# A minibinder along the strand and helix of EutA

An aspartate stands out among the small and hydrophobic residues of a strand in the target, ethanolamine utilization protein EutA from Eubacteriales. A 63-residue minibinder pairs its third strand with that strand and lays its helix against a neighboring target helix.

Target sequence: MEYLLSAGIDIGTTTTHLVISRIGIAVERGWGTVPKAEIKEKTILYQSPIYFTPLADGQIDLPQVQTIIHLELEKAGTTPDRI

Starting binder: DDDDDEARFVAFVLRNKRGGEVTVYILFFPRGASLEDILRAALKRLESNPDADSISIFFLARR

Predicted structure:
Amino acid sequence: MEYLLSAGIDIGTTTTHLVISRIGIAVERGWGTVPKAEIKEKTILYQSPIYFTPLADGQIDLPQVQTIIHLELEKAGTTPDRI
Amino acid sequence: DDDDDEARFVAFVLRNKRGGEVTVYILFFPRGASLEDILRAALKRLESNPDADSISIFFLARR
């Protein structure tokens, strides 16, 4: 079983949030077949609050979205370069 | 360029209003790419797809 840290950032026209998960992956190899990777575990380590997506002039405000993500990554105990 | 350990692979998953998957991009970002660069690339794709309502960005962290 191998484990990966997965950060998921969901940005919609209405809401934005972030989830940090640990994904457990098993690779199965059969005789004469292509190896298969299956997700065996998904453990949520951190869930941000759900934010209204910041808008400027009816468009998603990237600087403010970035601010939210940096804040929530800090609260999750990680940084953008570690995910 | 042989420094692949510092590169970032991300998936962008575009979804419709019902949360259904519309399309998926698997992207490689070189060393030095910032979170801002990745977010900008994601939002550009969201803006150019009229069927999409949201985008999910998935990062693979190095151990």

All structures and binding effects here come from calculation, not experiment. Each candidate carries two swaps in the binder and is compared with its parent, the best design up to that point. Swapped residues always belong to the binder, and their contact partners to the target.

## The helix face and the paired strand

The first candidate combines Leu39Thr and Ala61Glu. Leu39, on the binder's helix, rests against target Leu62, Gln66 and Ile69, while Ala61 pairs its backbone with target Leu5 and touches Leu5 and Ile83. The candidate is predicted to bind worse. Thr39 offers only a hydrogen bond to Gln66, and Glu61 trades its contacts for one with Leu4. Lost hydrophobic contact and lost strand pairing are both plausible causes.

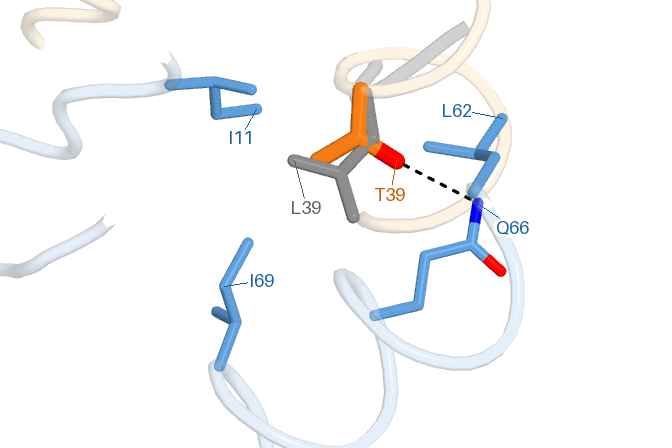
Leu39Thr, with the old side chain in gray, the new one in orange, and target Ile11, Leu62, Gln66 and Ile69 in blue. Throughout, dashed lines are the polar contacts of just the one model drawn; the description keeps to bonds found in a majority of the models.

Glu36Leu changes a helix residue lying against target Gln66, and Phe59Gly changes a strand residue that pairs with Ala7 and contacts Ala7, Ile9 and Ile83. The calculation strongly disfavors the combination. Leu36 reaches Leu62, but Gly59 only grazes the target and loses the backbone bond. The ring probably fills hydrophobic space and steadies the strand, although its removal is not tested alone.

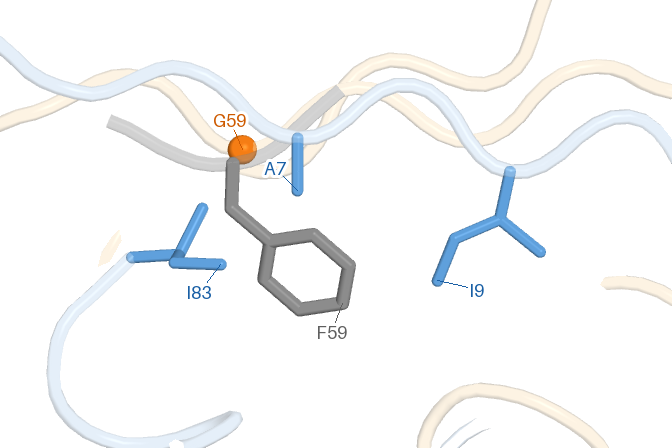
Phe59Gly beside target Ala7, Ile9 and Ile83.

Glu36Asn revisits the Gln66 contact, together with Asp53Ser, where the aspartate bonds to target Thr13 through both backbone and side chain. This candidate comes out about level in the prediction, and the parent stays. Asn36 still touches Gln66 and Ser53 still pairs with Thr13, suggesting that neither negative charge is essential.

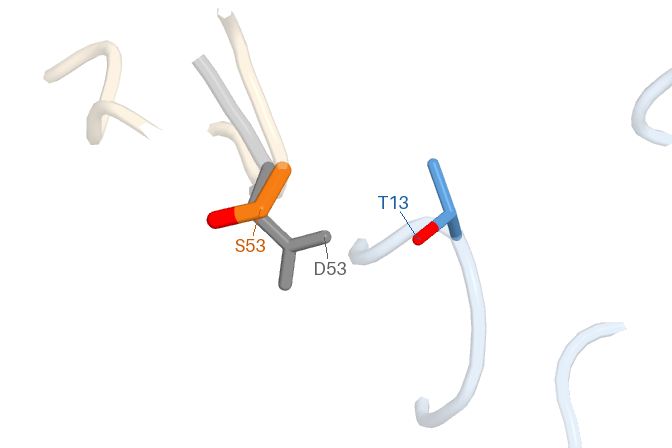
Asp53Ser next to target Thr13.

Asp53Asn alters the same Thr13 partner, and Arg8Met replaces a first-strand arginine that hydrogen-bonds to the backbone of target Pro80. The pair comes out behind in the prediction. Asn53 keeps its bonds to Thr13, whereas Met8 merely brushes Ile83. The likelier cost is at position 8, since methionine's side chain cannot donate a hydrogen bond.

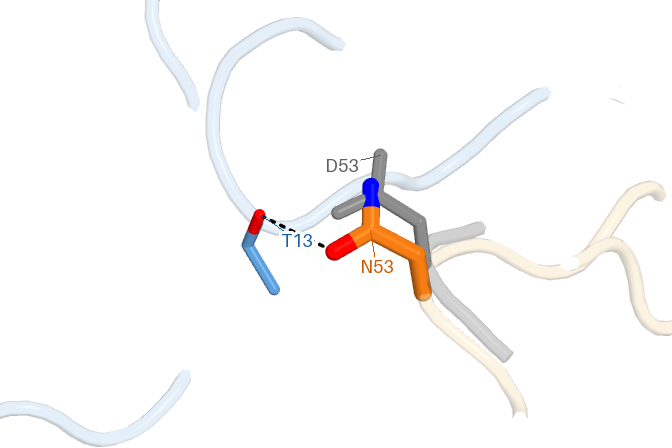
Asp53Asn next to target Thr13.

## The hydrophobic surface between helix and strand

Leu39Trp enlarges the residue facing target Leu62, Gln66 and Ile69, and Ser54His replaces a serine that scarcely reaches Ile11 and Gly12. The candidate is predicted to bind far worse. The calculation cannot place it reliably on the target, so its contacts are unknown. Tryptophan may be too bulky for the space between the helices.

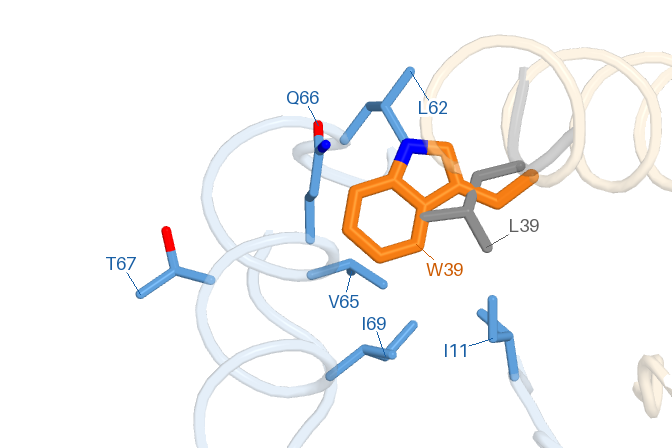
Leu39Trp laid onto the parent's pose, near target Leu62, Val65, Gln66 and Ile69.

Leu35Phe changes a residue touching target Ile69, His70 and Pro80, while Ser54Val changes the serine near Ile11 and Gly12. The calculation has no clear preference, so the parent is retained. Phe35 adds Ile9 to its partners and Val54 meets Gly12, but binder Ala61 loses its Leu5 pairing and Ile83 contact. Gains and losses appear to cancel.

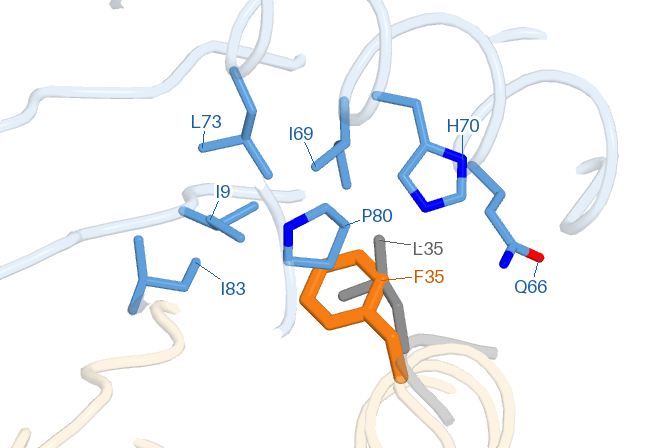
Leu35Phe among target Ile9, Ile69, His70 and Pro80.

Leu43Gln comes with Ile57Met. In the parent, Leu43 sits against target Ile11, Ile60 and Leu62, and Ile57 pairs its backbone with Ile9. The candidate is disfavored by the calculation. Met57 keeps the pairing and adds side-chain contact with Ile9, while Gln43 bonds to the Ile60 backbone and touches Leu62 but leaves Ile11. A polar amide may be a poor substitute for leucine on this greasy patch.

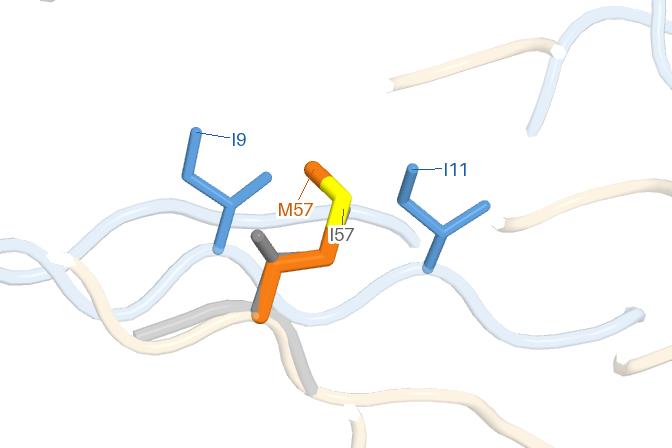
Ile57Met with target Ile9 and Ile11.

Leu39Lys and Leu46Glu put charges on the helix, replacing the leucine against target Leu62, Gln66 and Ile69 and another at the fringe of Ile11 and Ile60. This candidate comes out far behind in the prediction, and no dependable bound arrangement emerges. Burying a charge is generally costly, which could disturb the interface or the binder's own fold.

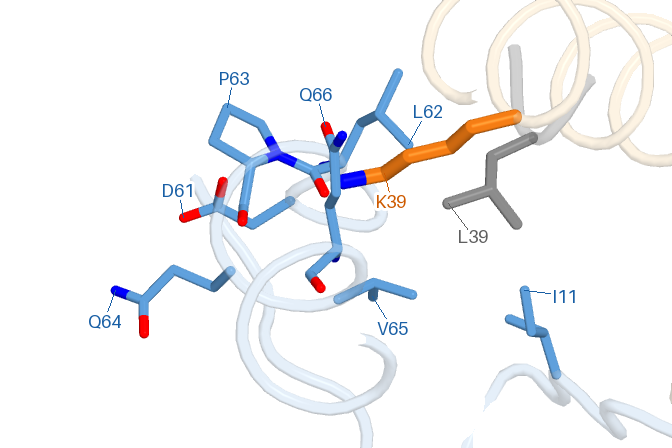
Leu39Lys laid onto the parent's pose, near target Ile11, Leu62, Val65 and Gln66.

Arg8Asn shortens the side chain that reaches the target's Pro80 backbone, and Ile57Trp enlarges the residue paired with Ile9. Binding is predicted to be far worse, and the position of the binder is too uncertain to read contacts from. Crowding by tryptophan and the short reach of asparagine are both possible reasons.

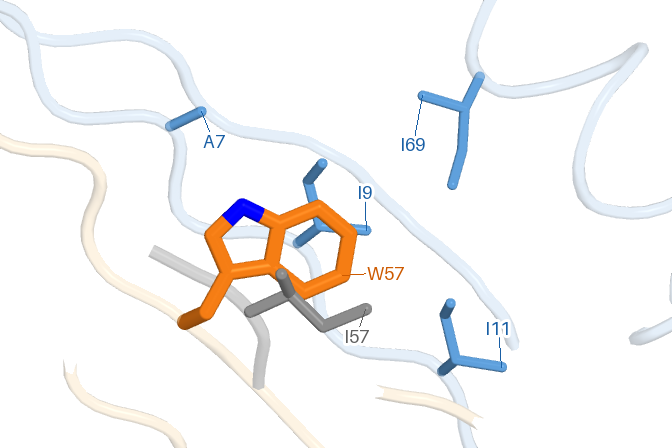
Ile57Trp with target Ala7, Ile9, Ile11 and Ile69.

## The strand ends and the adjoining helix contacts

Asp53Asn returns at the residue bonded to target Thr13, now with Arg63Gln at the binder's tail, where arginine hardly meets Tyr3. The candidate is predicted to bind better and becomes the parent. Gln63 pairs its backbone with Tyr3 and leans on Leu5, binder Leu60 gains contact with target Ser6, and Asn53 keeps only its backbone pairing. Extended strand pairing at the tail is the likelier explanation, though neither swap is isolated.

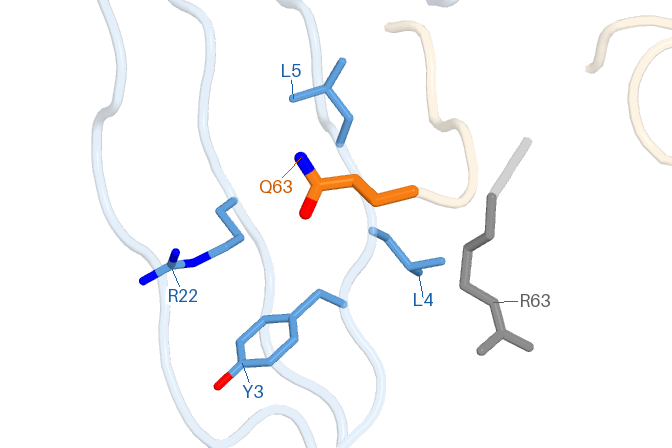
Arg63Gln alongside target Tyr3, Leu4, Leu5 and Arg22.

Leu35His changes the helix residue by target Ile69, His70 and Pro80, and Leu60Trp changes the one on Ser6. The calculation disfavors this candidate. Trp60 stays on Ser6, while His35 leaves Ile69 and His70 to bond with the backbones of Pro80 and Ile83. Binder Arg8 loses its own bond to Pro80, so histidine may be displacing an existing donor while giving up hydrophobic contact.

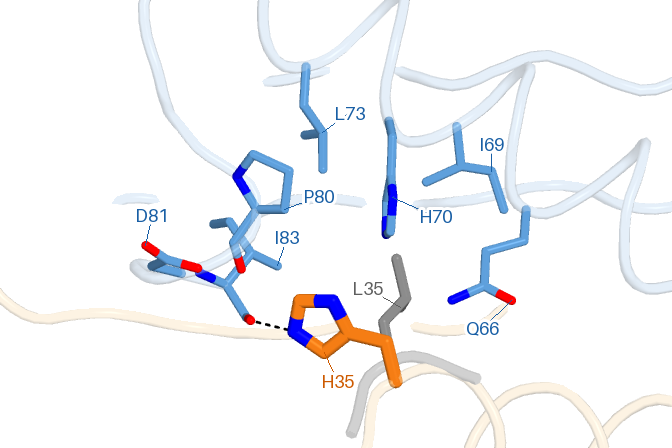
Leu35His among target Ile69, His70, Pro80 and Ile83.

Leu43Ser shrinks the residue covering target Ile11, Ile60 and Leu62, and Ala61Glu replaces the alanine that pairs with Leu5 and touches Ile83. The result is predicted to bind worse. Ser43 reaches only Leu62, and Glu61 keeps the pairing but loses Ile83. Both polar replacements of Leu43 thus accompany a setback, as does Glu61 both times, so either swap could be responsible.

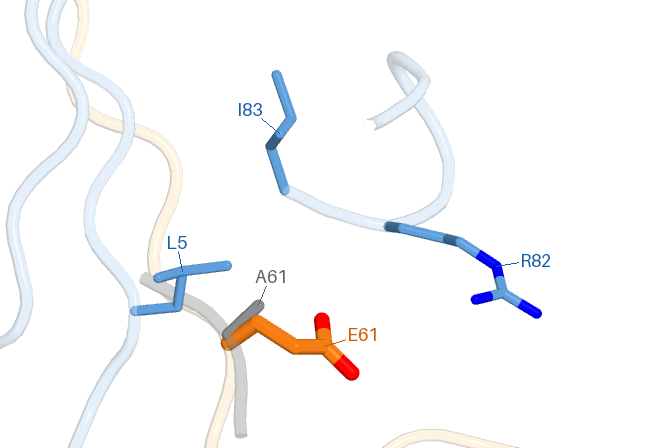
Ala61Glu near target Leu5, Arg82 and Ile83.

Ala61Arg puts the opposite charge beside target Leu5 and Ile83, while Glu36Asp shortens the side chain against Gln66. This candidate comes out ahead in the prediction, and both swaps are carried forward. Arg61 keeps the Leu5 pairing, lies along target Arg82 and bonds to the backbones of Asp81 and Arg82. Asp36 adds hydrogen bonds with Gln66 and His70. Both may help: arginine can donate to backbone carbonyls, as glutamate cannot, and aspartate can accept a bond from histidine.

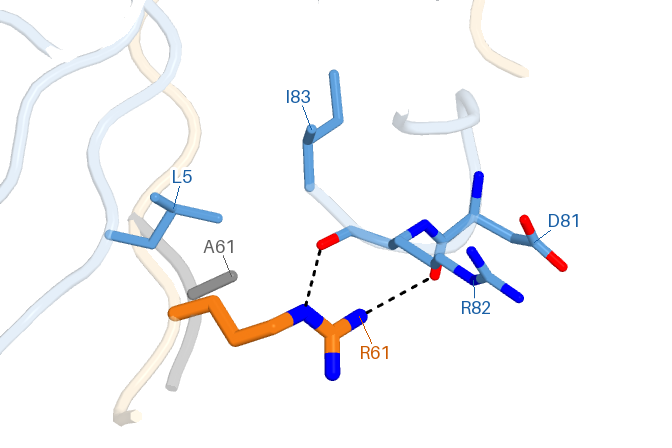
Ala61Arg near target Leu5, Asp81, Arg82 and Ile83.

## The periphery and the strand's polar contacts

Ala42Gly and Glu47Arg alter helix positions that have no consistent contact with the target. The calculation favors the candidate, which becomes the parent. Neither new residue engages the target steadily. Binder Leu35 and Asp36 gain contact with target His70, while binder Leu39 loses Ile9 and Ile69 and binder Asn53 loses its Thr13 pairing. These contacts do not explain the gain.

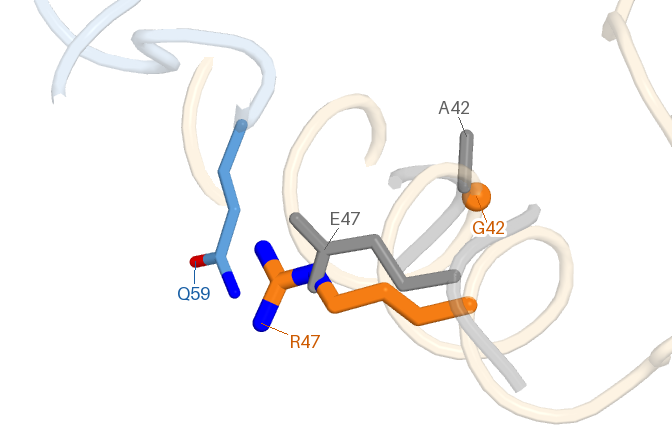
Glu47Arg and Ala42Gly, with target Gln59.

Phe12Thr changes a first-strand residue with no lasting target partner, and Arg62Pro replaces an arginine salt-bridged to target Glu2. The pair is strongly disfavored by the calculation. Thr12 also lacks a partner, and Pro62 only skims Tyr3 and Leu4. Proline removes the salt bridge and fits poorly in a strand, though losing Phe12 could also weaken the binder's fold.

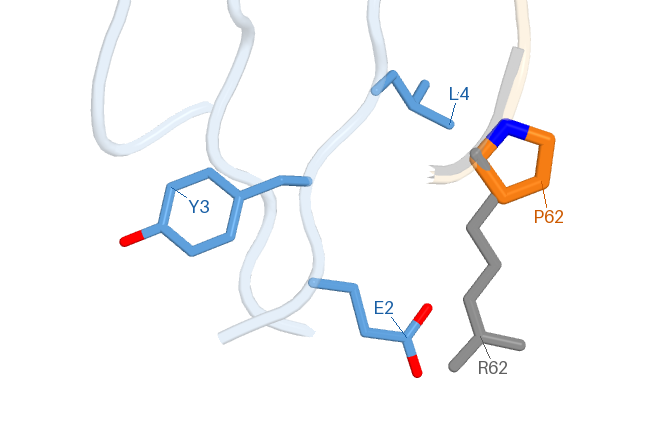
Arg62Pro opposite target Glu2, Tyr3 and Leu4.

Asp3Asn falls in a binder loop without stable target contact, and Ser56Ile replaces the serine hydrogen-bonded to the target strand's aspartate, Asp10. The candidate comes out behind in the prediction. Asn3 remains unengaged, and Ile56 touches Asp10 without bonding to it. Setting a hydrocarbon against the carboxylate in place of a hydroxyl is the probable cost.

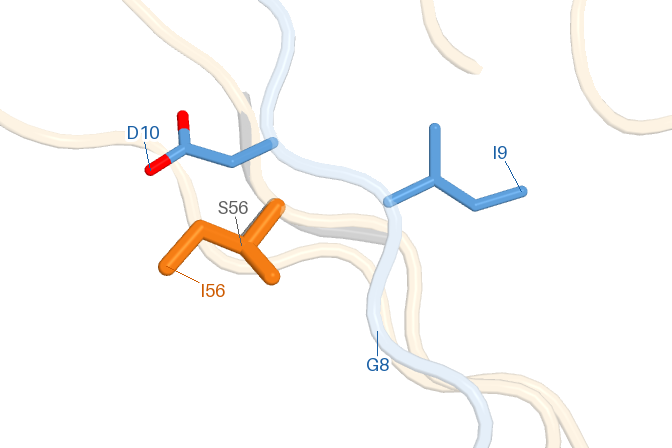
Ser56Ile opposite target Gly8, Ile9 and Asp10.

## The whole interface

The best design is the candidate that introduces Ala42Gly and Glu47Arg, and it also inherits Glu36Asp, Asp53Asn, Ala61Arg and Arg63Gln. It is predicted to bind far better than the starting binder, and its interface is modelled with confidence.

Final binder: DDDDDEARFVAFVLRNKRGGEVTVYILFFPRGASLDDILRAGLKRLRSNPDANSISIFFLRRQ

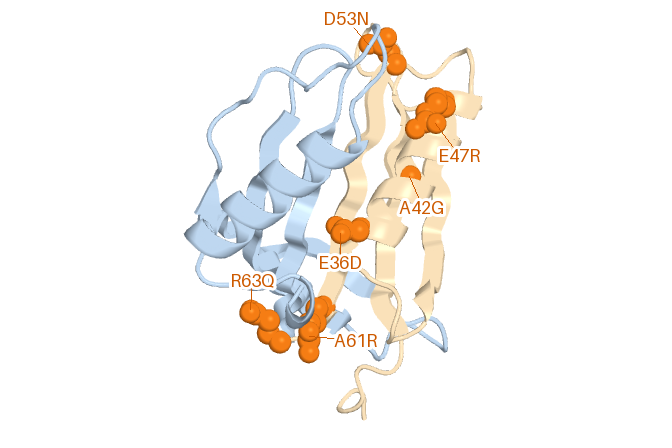
The final complex, with the target in pale blue, the binder in pale orange and the side chains that differ from the start as orange spheres.

The predictions favor a long paired strand, with binder positions 55, 57, 59, 61 and 63 bonded to the backbones of target Ile11, Ile9, Ala7, Leu5 and Tyr3. Side-chain preferences are inferred from paired swaps. They point to a large hydrophobic residue at binder position 59, a small hydrogen-bond donor at 56 for target Asp10, and arginine at 62 for target Glu2. Arginines at 8 and 61 suit the target backbone from Pro80 to Ile83.

On the binder's helix, the predictions favor leucine at 39 and 43, leucine or phenylalanine at 35, and aspartate at 36 facing target Gln66 and His70. They weigh against polar or charged residues at 35, 39 and 43, tryptophan at 39 or 57, glutamate at 61, and glycine or proline in the paired strand.